An exposed β-strand poses a double problem for a binder: its backbone needs hydrogen-bond partners in the proper register, while the mixed hydrophobic and charged side chains around it need a complementary surface. The target here, flagellar protein FliL from Desulfovibrionaceae, presented such a strand to an 88-residue minibinder.

Target sequence: MRRVALPLLAVFWLACWGLAGQALAQGEPVARGGVVTYPSFEVNVDDNGGLGRLRLGFEVLFTDELGAKAAATLQVRESILLFLRGKTAAELLAPKGRDRLRAELLAHINTAIGSPKAVKLFYLDYIVVKGTP

Starting binder: LRRYRVRARYSPDAGAGDDEDEFELTVELGDDGSIFIEVRINSSDPALAARVSRAVLELAAALRRMYPNRKISEEEIAALFESMLRRQ

Co-folded model of the target and the binder:
Amino acid sequence: MRRVALPLLAVFWLACWGLAGQALAQGEPVARGGVVTYPSFEVNVDDNGGLGRLRLGFEVLFTDELGAKAAATLQVRESILLFLRGKTAAELLAPKGRDRLRAELLAHINTAIGSPKAVKLFYLDYIVVKGTP
Amino acid sequence: LRRYRVRARYSPDAGAGDDEDEFELTVELGDDGSIFIEVRINSSDPALAARVSRAVLELAAALRRMYPNRKISEEEIAALFESMLRRQ
């Protein structure tokens, strides 16, 4: 009764992970000095059953290079991606949506690295498609 | 330091019962080189929404290649977007 179901699941998950990483991550985040550049995220977002899309690129300034290096990982990028999947097109388009998201991303990154070293976030691309209400 | 904001309302189909198909595009180019694009699609046709979404992403890529290295007018942005939408 010993099946190799676990190896098959691991191969499936690795294939899905690799495929998803290839499709979503256009590159590893790059740390240069105290600044991390996150390659653009492309995600579907909730739009009350409609097709909402977000393409988001940004840089983050850290207090030091150690903070930047801690944040410049695929693990942190993946955690940001999962966080962005929880957003809605409506909140991204709200009058203070950009300011709110900036604060939330900084807090998320600081939580992910375990210290409050991320201090400023600069948008590169902020593209939102909102469909039918 | 300047911001460009382009708004376009489009009603691409005037057929019977289709005058609700429209979208509104807003483009904002920040002096720091940031690009903001917002599009609101009022359409029950998923194919139109997908066309518009693809055209918006093409526009974003084209603007990223051009901006901030050169100034881009409202008219150029509208023309680029209309061309990209037509190709979808």

All structures and outcomes below were computed, with each design judged at its predicted interface, and none was measured.

In the starting model, binder strand 3 paired with the target backbone from Leu124 to Thr132, and binder helix 1 lay against neighbouring side chains. Each design was compared with its parent, the best design up to that point.

## Design 1: Glu28Lys and Ile37Glu

The predicted verdict on Glu28Lys with Ile37Glu was greatly reduced binding, and both were dropped. In the parent, Glu28 on strand 2 formed a salt bridge with target Arg98, while Ile37 on strand 3 paired with target Tyr126 and Val128 and rested against Ile127. The variant could not be placed reliably. Charge repulsion or burial of a carboxylate could have been responsible.

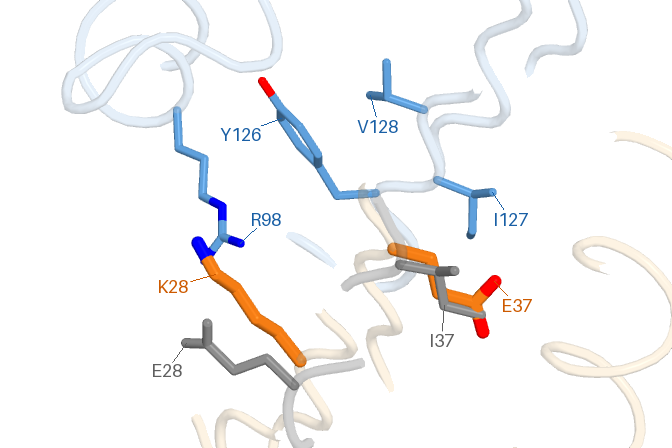
Ile37Glu and Glu28Lys laid onto the parent's pose near target Arg98 and Ile127, with old side chains gray, new ones orange and target residues blue. Only one of the repeated predictions is pictured each time, with dashes for its possible hydrogen bonds; the description keeps to bonds found in a majority of the models.

## Design 2: Ser53Phe

Against the parent, the Ser53Phe variant was predicted to bind tighter. On helix 1, serine had only grazed target Arg53 and Val129, whereas phenylalanine lay against both, as well as Leu54 and Arg55. The ring probably covered nonpolar surface beyond serine's reach, including the arginine stems. Although binder Glu38 lost its salt bridge to target Arg98, the mutation was carried forward.

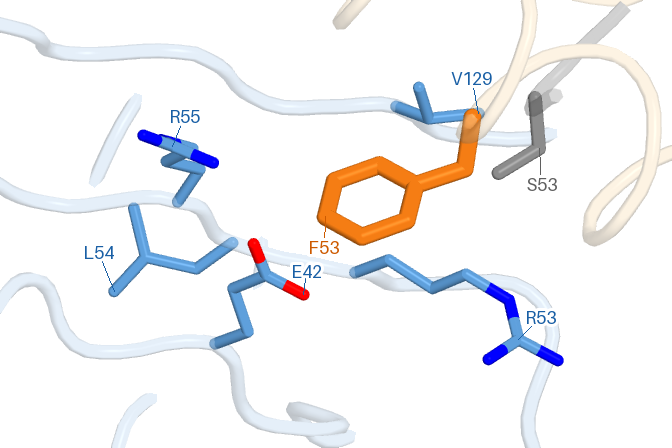
Ser53Phe beside target Glu42, Arg53, Leu54, Arg55 and Val129.

## Design 3: Asp21Val

The change was Asp21Val, and the modelled hold on the target was tighter. Neither residue at this strand 2 position made a lasting contact with the target, so the contacts did not explain the gain. Val21 joined the parent.

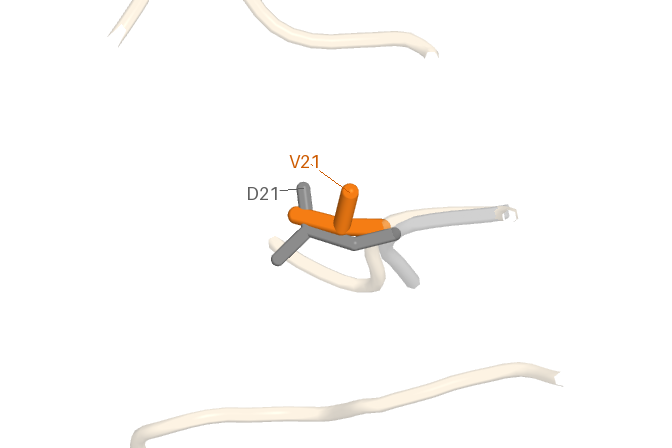
Asp21Val, with no target residue close enough to draw.

## Design 4: Ser44Val and Ala49Trp

For Ser44Val with Ala49Trp, the computed verdict was reduced binding. The loop valine settled against target Leu51, Thr132 and Pro133, and the helix 1 tryptophan reached beyond alanine's partner, Leu51, to Gly52, Arg53 and Val129. However, binder Pro46 and Val52 lost their packing on target Leu51 and Val129, respectively. The added bulk may have displaced useful contacts, and neither mutation was kept.

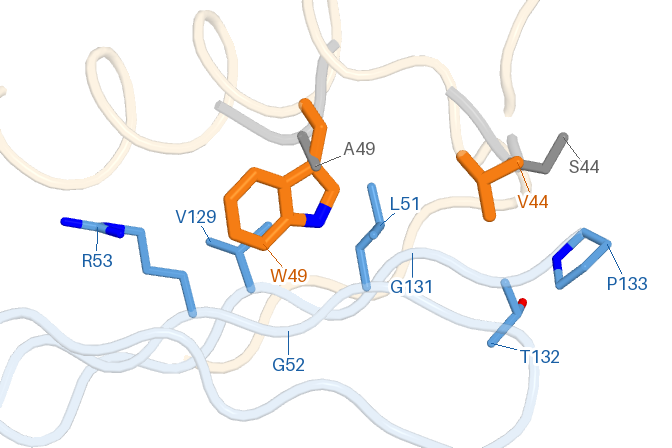
Ala49Trp and Ser44Val near target Leu51, Arg53, Val129, Thr132 and Pro133.

## Design 5: Ile41Gln and Ala50Asp

The variant with Ile41Gln and Ala50Asp was expected to bind about as well as the parent, which stayed in place. Ile41 on strand 3 had touched target Val129 and paired with Lys130 and Thr132; glutamine offered only a hydrogen bond to the Lys130 backbone. Asp50 on helix 1 gained a salt bridge to target Arg53, possibly offsetting that loss.

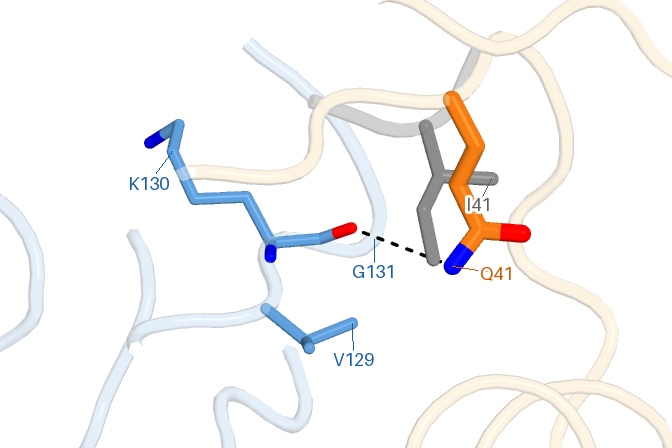
Ile41Gln beside target Val129, Lys130 and Gly131.

## Design 6: Glu28Met and Ile41Ala

With Glu28Met and Ile41Ala, the predicted hold tightened, and both entered the parent. Met28 gave up the salt bridge to target Arg98, but binder Glu38 regained its own. Ala41 lost contact with target Val129 yet kept its backbone pairing, and both it and binder Ser43 gained hydrogen bonds to target Thr132. A smaller residue may have let the strand end settle, though neither mutation was tested alone.

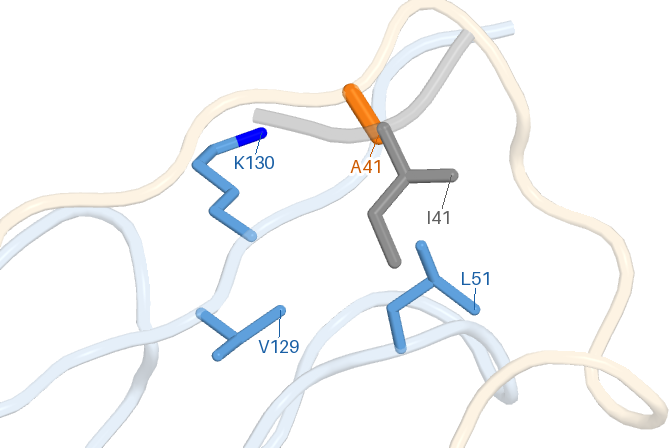
Ile41Ala near target Leu51, Val129 and Lys130.

## Design 7: Phe53Leu and Arg64His

The modelled verdict on Phe53Leu with Arg64His was much weaker binding, so both were discarded. On the parent's helix 1, Phe53 covered target Glu42 and Arg53 through Arg55, while Arg64 bonded to the target Leu124 backbone and formed a salt bridge with Asp125. No dependable pose emerged for the variant. Leucine's smaller surface and histidine's shorter, mostly neutral side chain were both plausible causes.

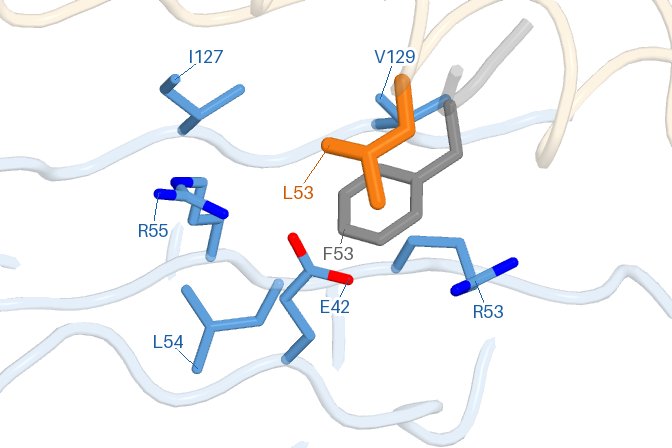
Phe53Leu among target Glu42, Arg53, Leu54 and Arg55.

## Design 8: Glu38Ser

The Glu38Ser variant and the parent were computed to bind about equally. Serine on strand 3 still touched target Leu93 but lost the salt bridge to Arg98, suggesting that this ion pair added little net benefit. The parent kept Glu38.

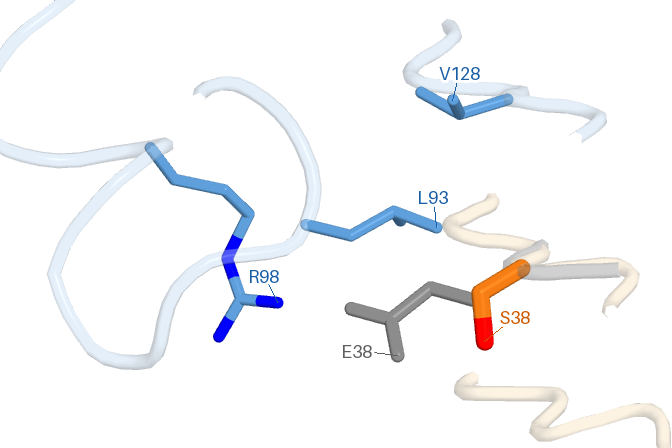
Glu38Ser near target Leu93, Arg98 and Val128.

## Design 9: Arg40Glu

Arg40Glu left the predicted hold neither tighter nor looser, and was not adopted. Both side chains leaned from strand 3 onto target Leu93, so this contact probably relied on their methylene groups more than their charge.

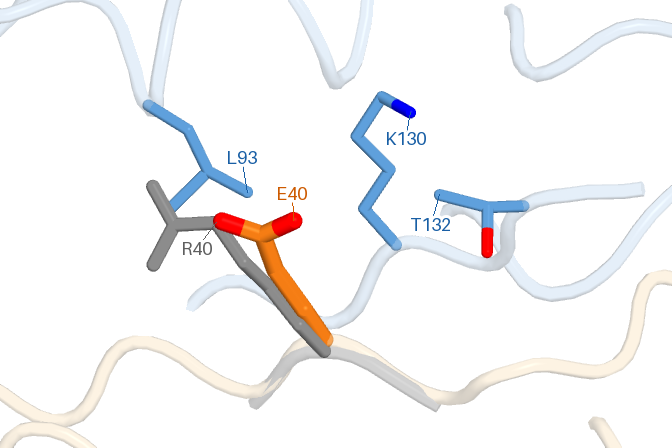
Arg40Glu beside target Leu93, Lys130 and Thr132.

## Design 10: Thr26Ile

The verdict on Thr26Ile was essentially unchanged predicted binding. Neither threonine nor isoleucine at this strand 2 position engaged the target steadily, and Thr26 stayed.

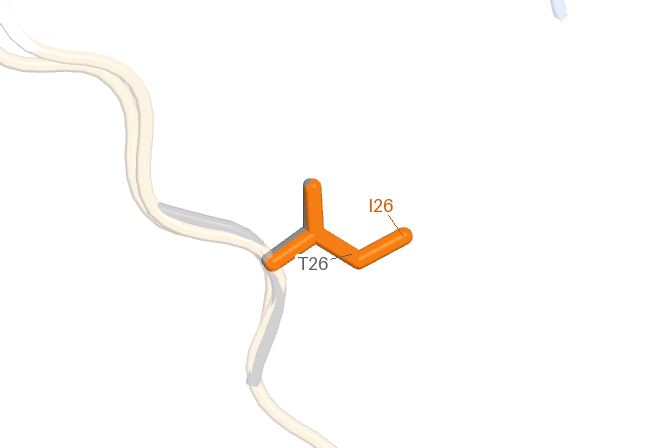
Thr26Ile, with no target residue near enough to show.

## Design 11: Phe53Ser and Leu57Glu

Compared with the parent, the variant carrying Phe53Ser and Leu57Glu was predicted to bind far more weakly. Binder Ser53 touched and hydrogen-bonded to target Arg53 but lacked the ring's wider coverage. One helical turn along, Leu57 had rested on target Arg55, whereas Glu57 sat near the like charge of target Glu42. Binder Val56, Arg64 and Ser43 also lost contacts. Lost packing and repulsion may both have contributed, and neither mutation was retained.

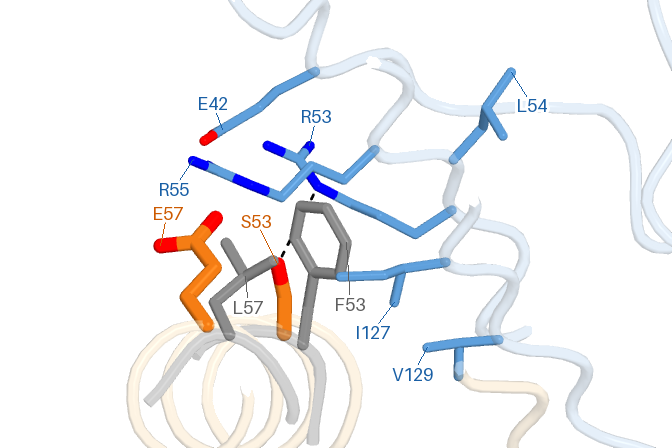
Phe53Ser and Leu57Glu facing target Glu42, Arg53, Leu54 and Arg55.

## Design 12: Val39Ser

The change was Val39Ser, and the computed hold was much looser. Serine preserved strand 3's pairing with target Val128 and Lys130 and its contact with Val129. Farther along, however, binder Ala41 and Ser43 lost their backbone pairing with target Thr132, and binder Ala49 left target Leu51, although some packing appeared elsewhere. Hydrophobic, β-branched valine probably steadied the strand, and it remained in the parent.

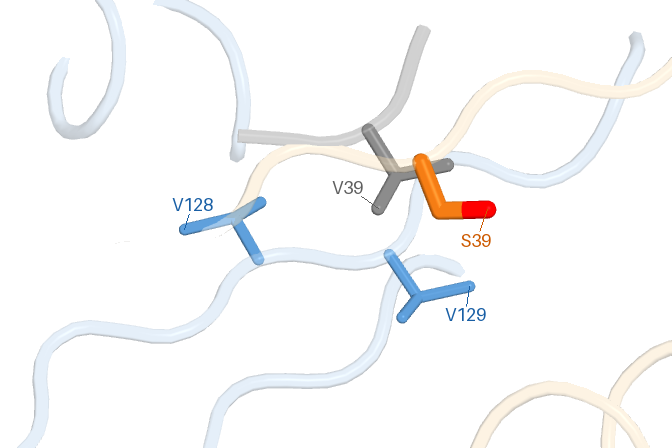
Val39Ser against target Val128 and Val129.

## Design 13: Ser44Asp and Ala50Gly

For Ser44Asp with Ala50Gly, the predicted verdict was no real change in binding. Binder loop residue 44 still only brushed target Gly50 and Thr132, and helix residue 50 had no stable partner before or after. Binder Leu57 gained contact with target Ile127 without evident benefit, and the pair was set aside.

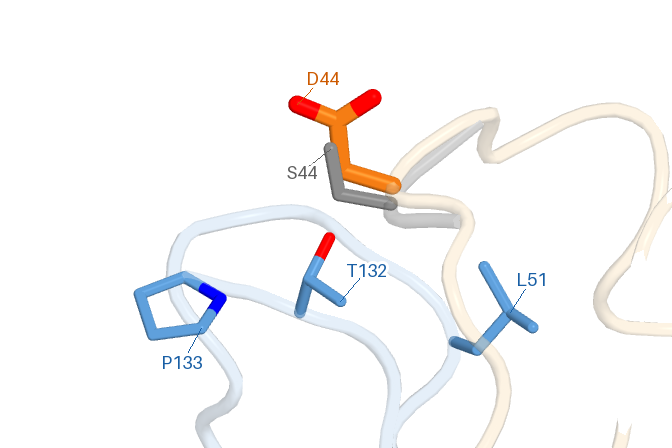
Ser44Asp near target Leu51, Thr132 and Pro133.

## Design 14: Ser34Ala

The Ser34Ala variant roughly matched the parent in modelled binding and was not taken forward. Either small side chain on strand 3 merely skimmed target Tyr123 and Leu124, so the hydroxyl appeared dispensable.

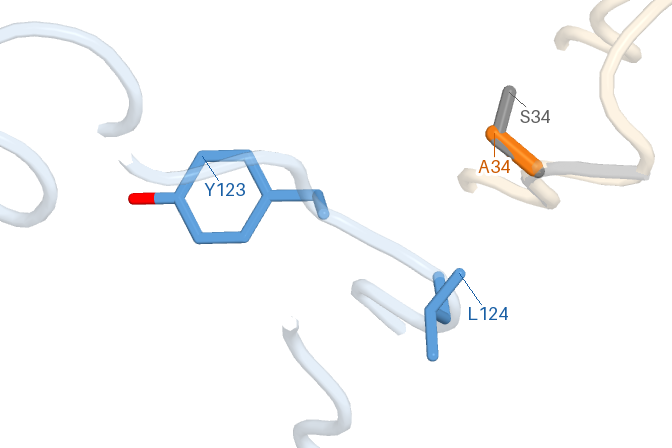
Ser34Ala beside target Tyr123 and Leu124.

## Design 15: Arg64Asn

Arg64Asn made the expected hold far looser, and the parent kept arginine. The variant had no trustworthy placement on the target. Short, neutral asparagine presumably could not replace arginine's hydrogen bond to the target Leu124 backbone and salt bridge with Asp125. Losing Arg64 might therefore also have sufficed to undermine design 7.

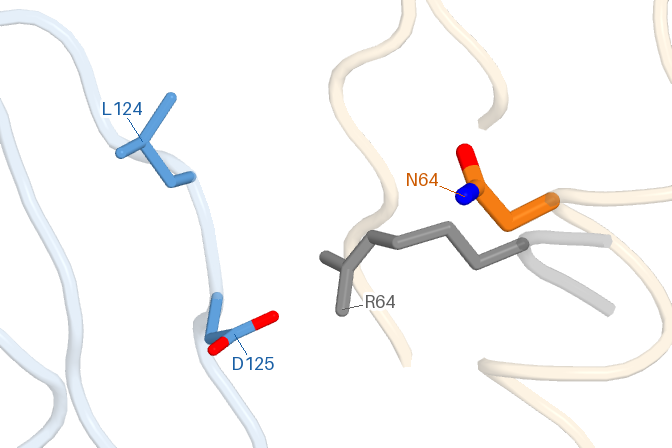
Arg64Asn near target Leu124 and Asp125.

## Design 16: Leu57Phe

The computed verdict on Leu57Phe was sharply reduced binding, and it was dropped. Like leucine, phenylalanine lay against target Arg55, but binder Ser43 lost its backbone bond to target Thr132. The larger, rigid ring may have shifted helix 1, though the contacts did not explain so large a loss.

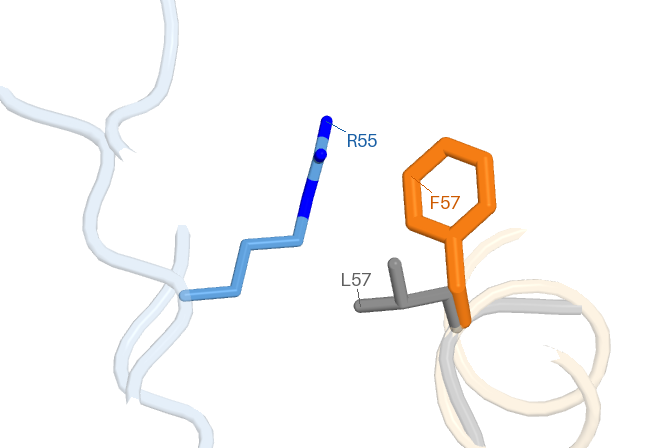
Leu57Phe beside target Arg55, with the parent laid onto the new pose.

## What the predictions favored

The best overall was design 6, which carried Asp21Val, Glu28Met, Ile41Ala and Ser53Phe. Its interface was modelled with confidence, and its predicted binding was far better than that of the start.

Final binder: LRRYRVRARYSPDAGAGDDEVEFELTVMLGDDGSIFIEVRANSSDPALAARVFRAVLELAAALRRMYPNRKISEEEIAALFESMLRRQ

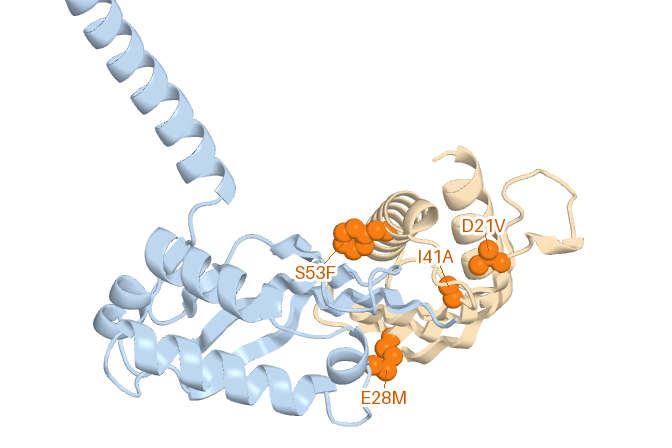
The final complex, with the target pale blue, the binder pale orange and side chains that differ from the start as orange spheres.

The predictions favored a binder strand paired with target Leu124 through Thr132 by way of Ile35, Ile37, Val39 and Ala41, extended by loop residue Ser43. Hydrophobic, β-branched side chains suited binder position 39 and probably 37, facing target Val129 and Ile127, while binder Phe36 covered target Arg98, Tyr123 and Tyr126.

On helix 1, they favored an aromatic ring at 53 over target Arg53 through Arg55, leucine at 57 against target Arg55, and arginine at 64 reaching target Leu124 and Asp125. Binder positions 26, 34, 38 and 40 tolerated the mutations tried, and Val21 helped for no visible reason.

The changes to avoid were serine at binder position 39, phenylalanine at 57 and a short, neutral residue at 64. On the less direct evidence of paired mutations, the predictions also disfavored carboxylates at 37 or 57 and added bulk at 44 and 49 together.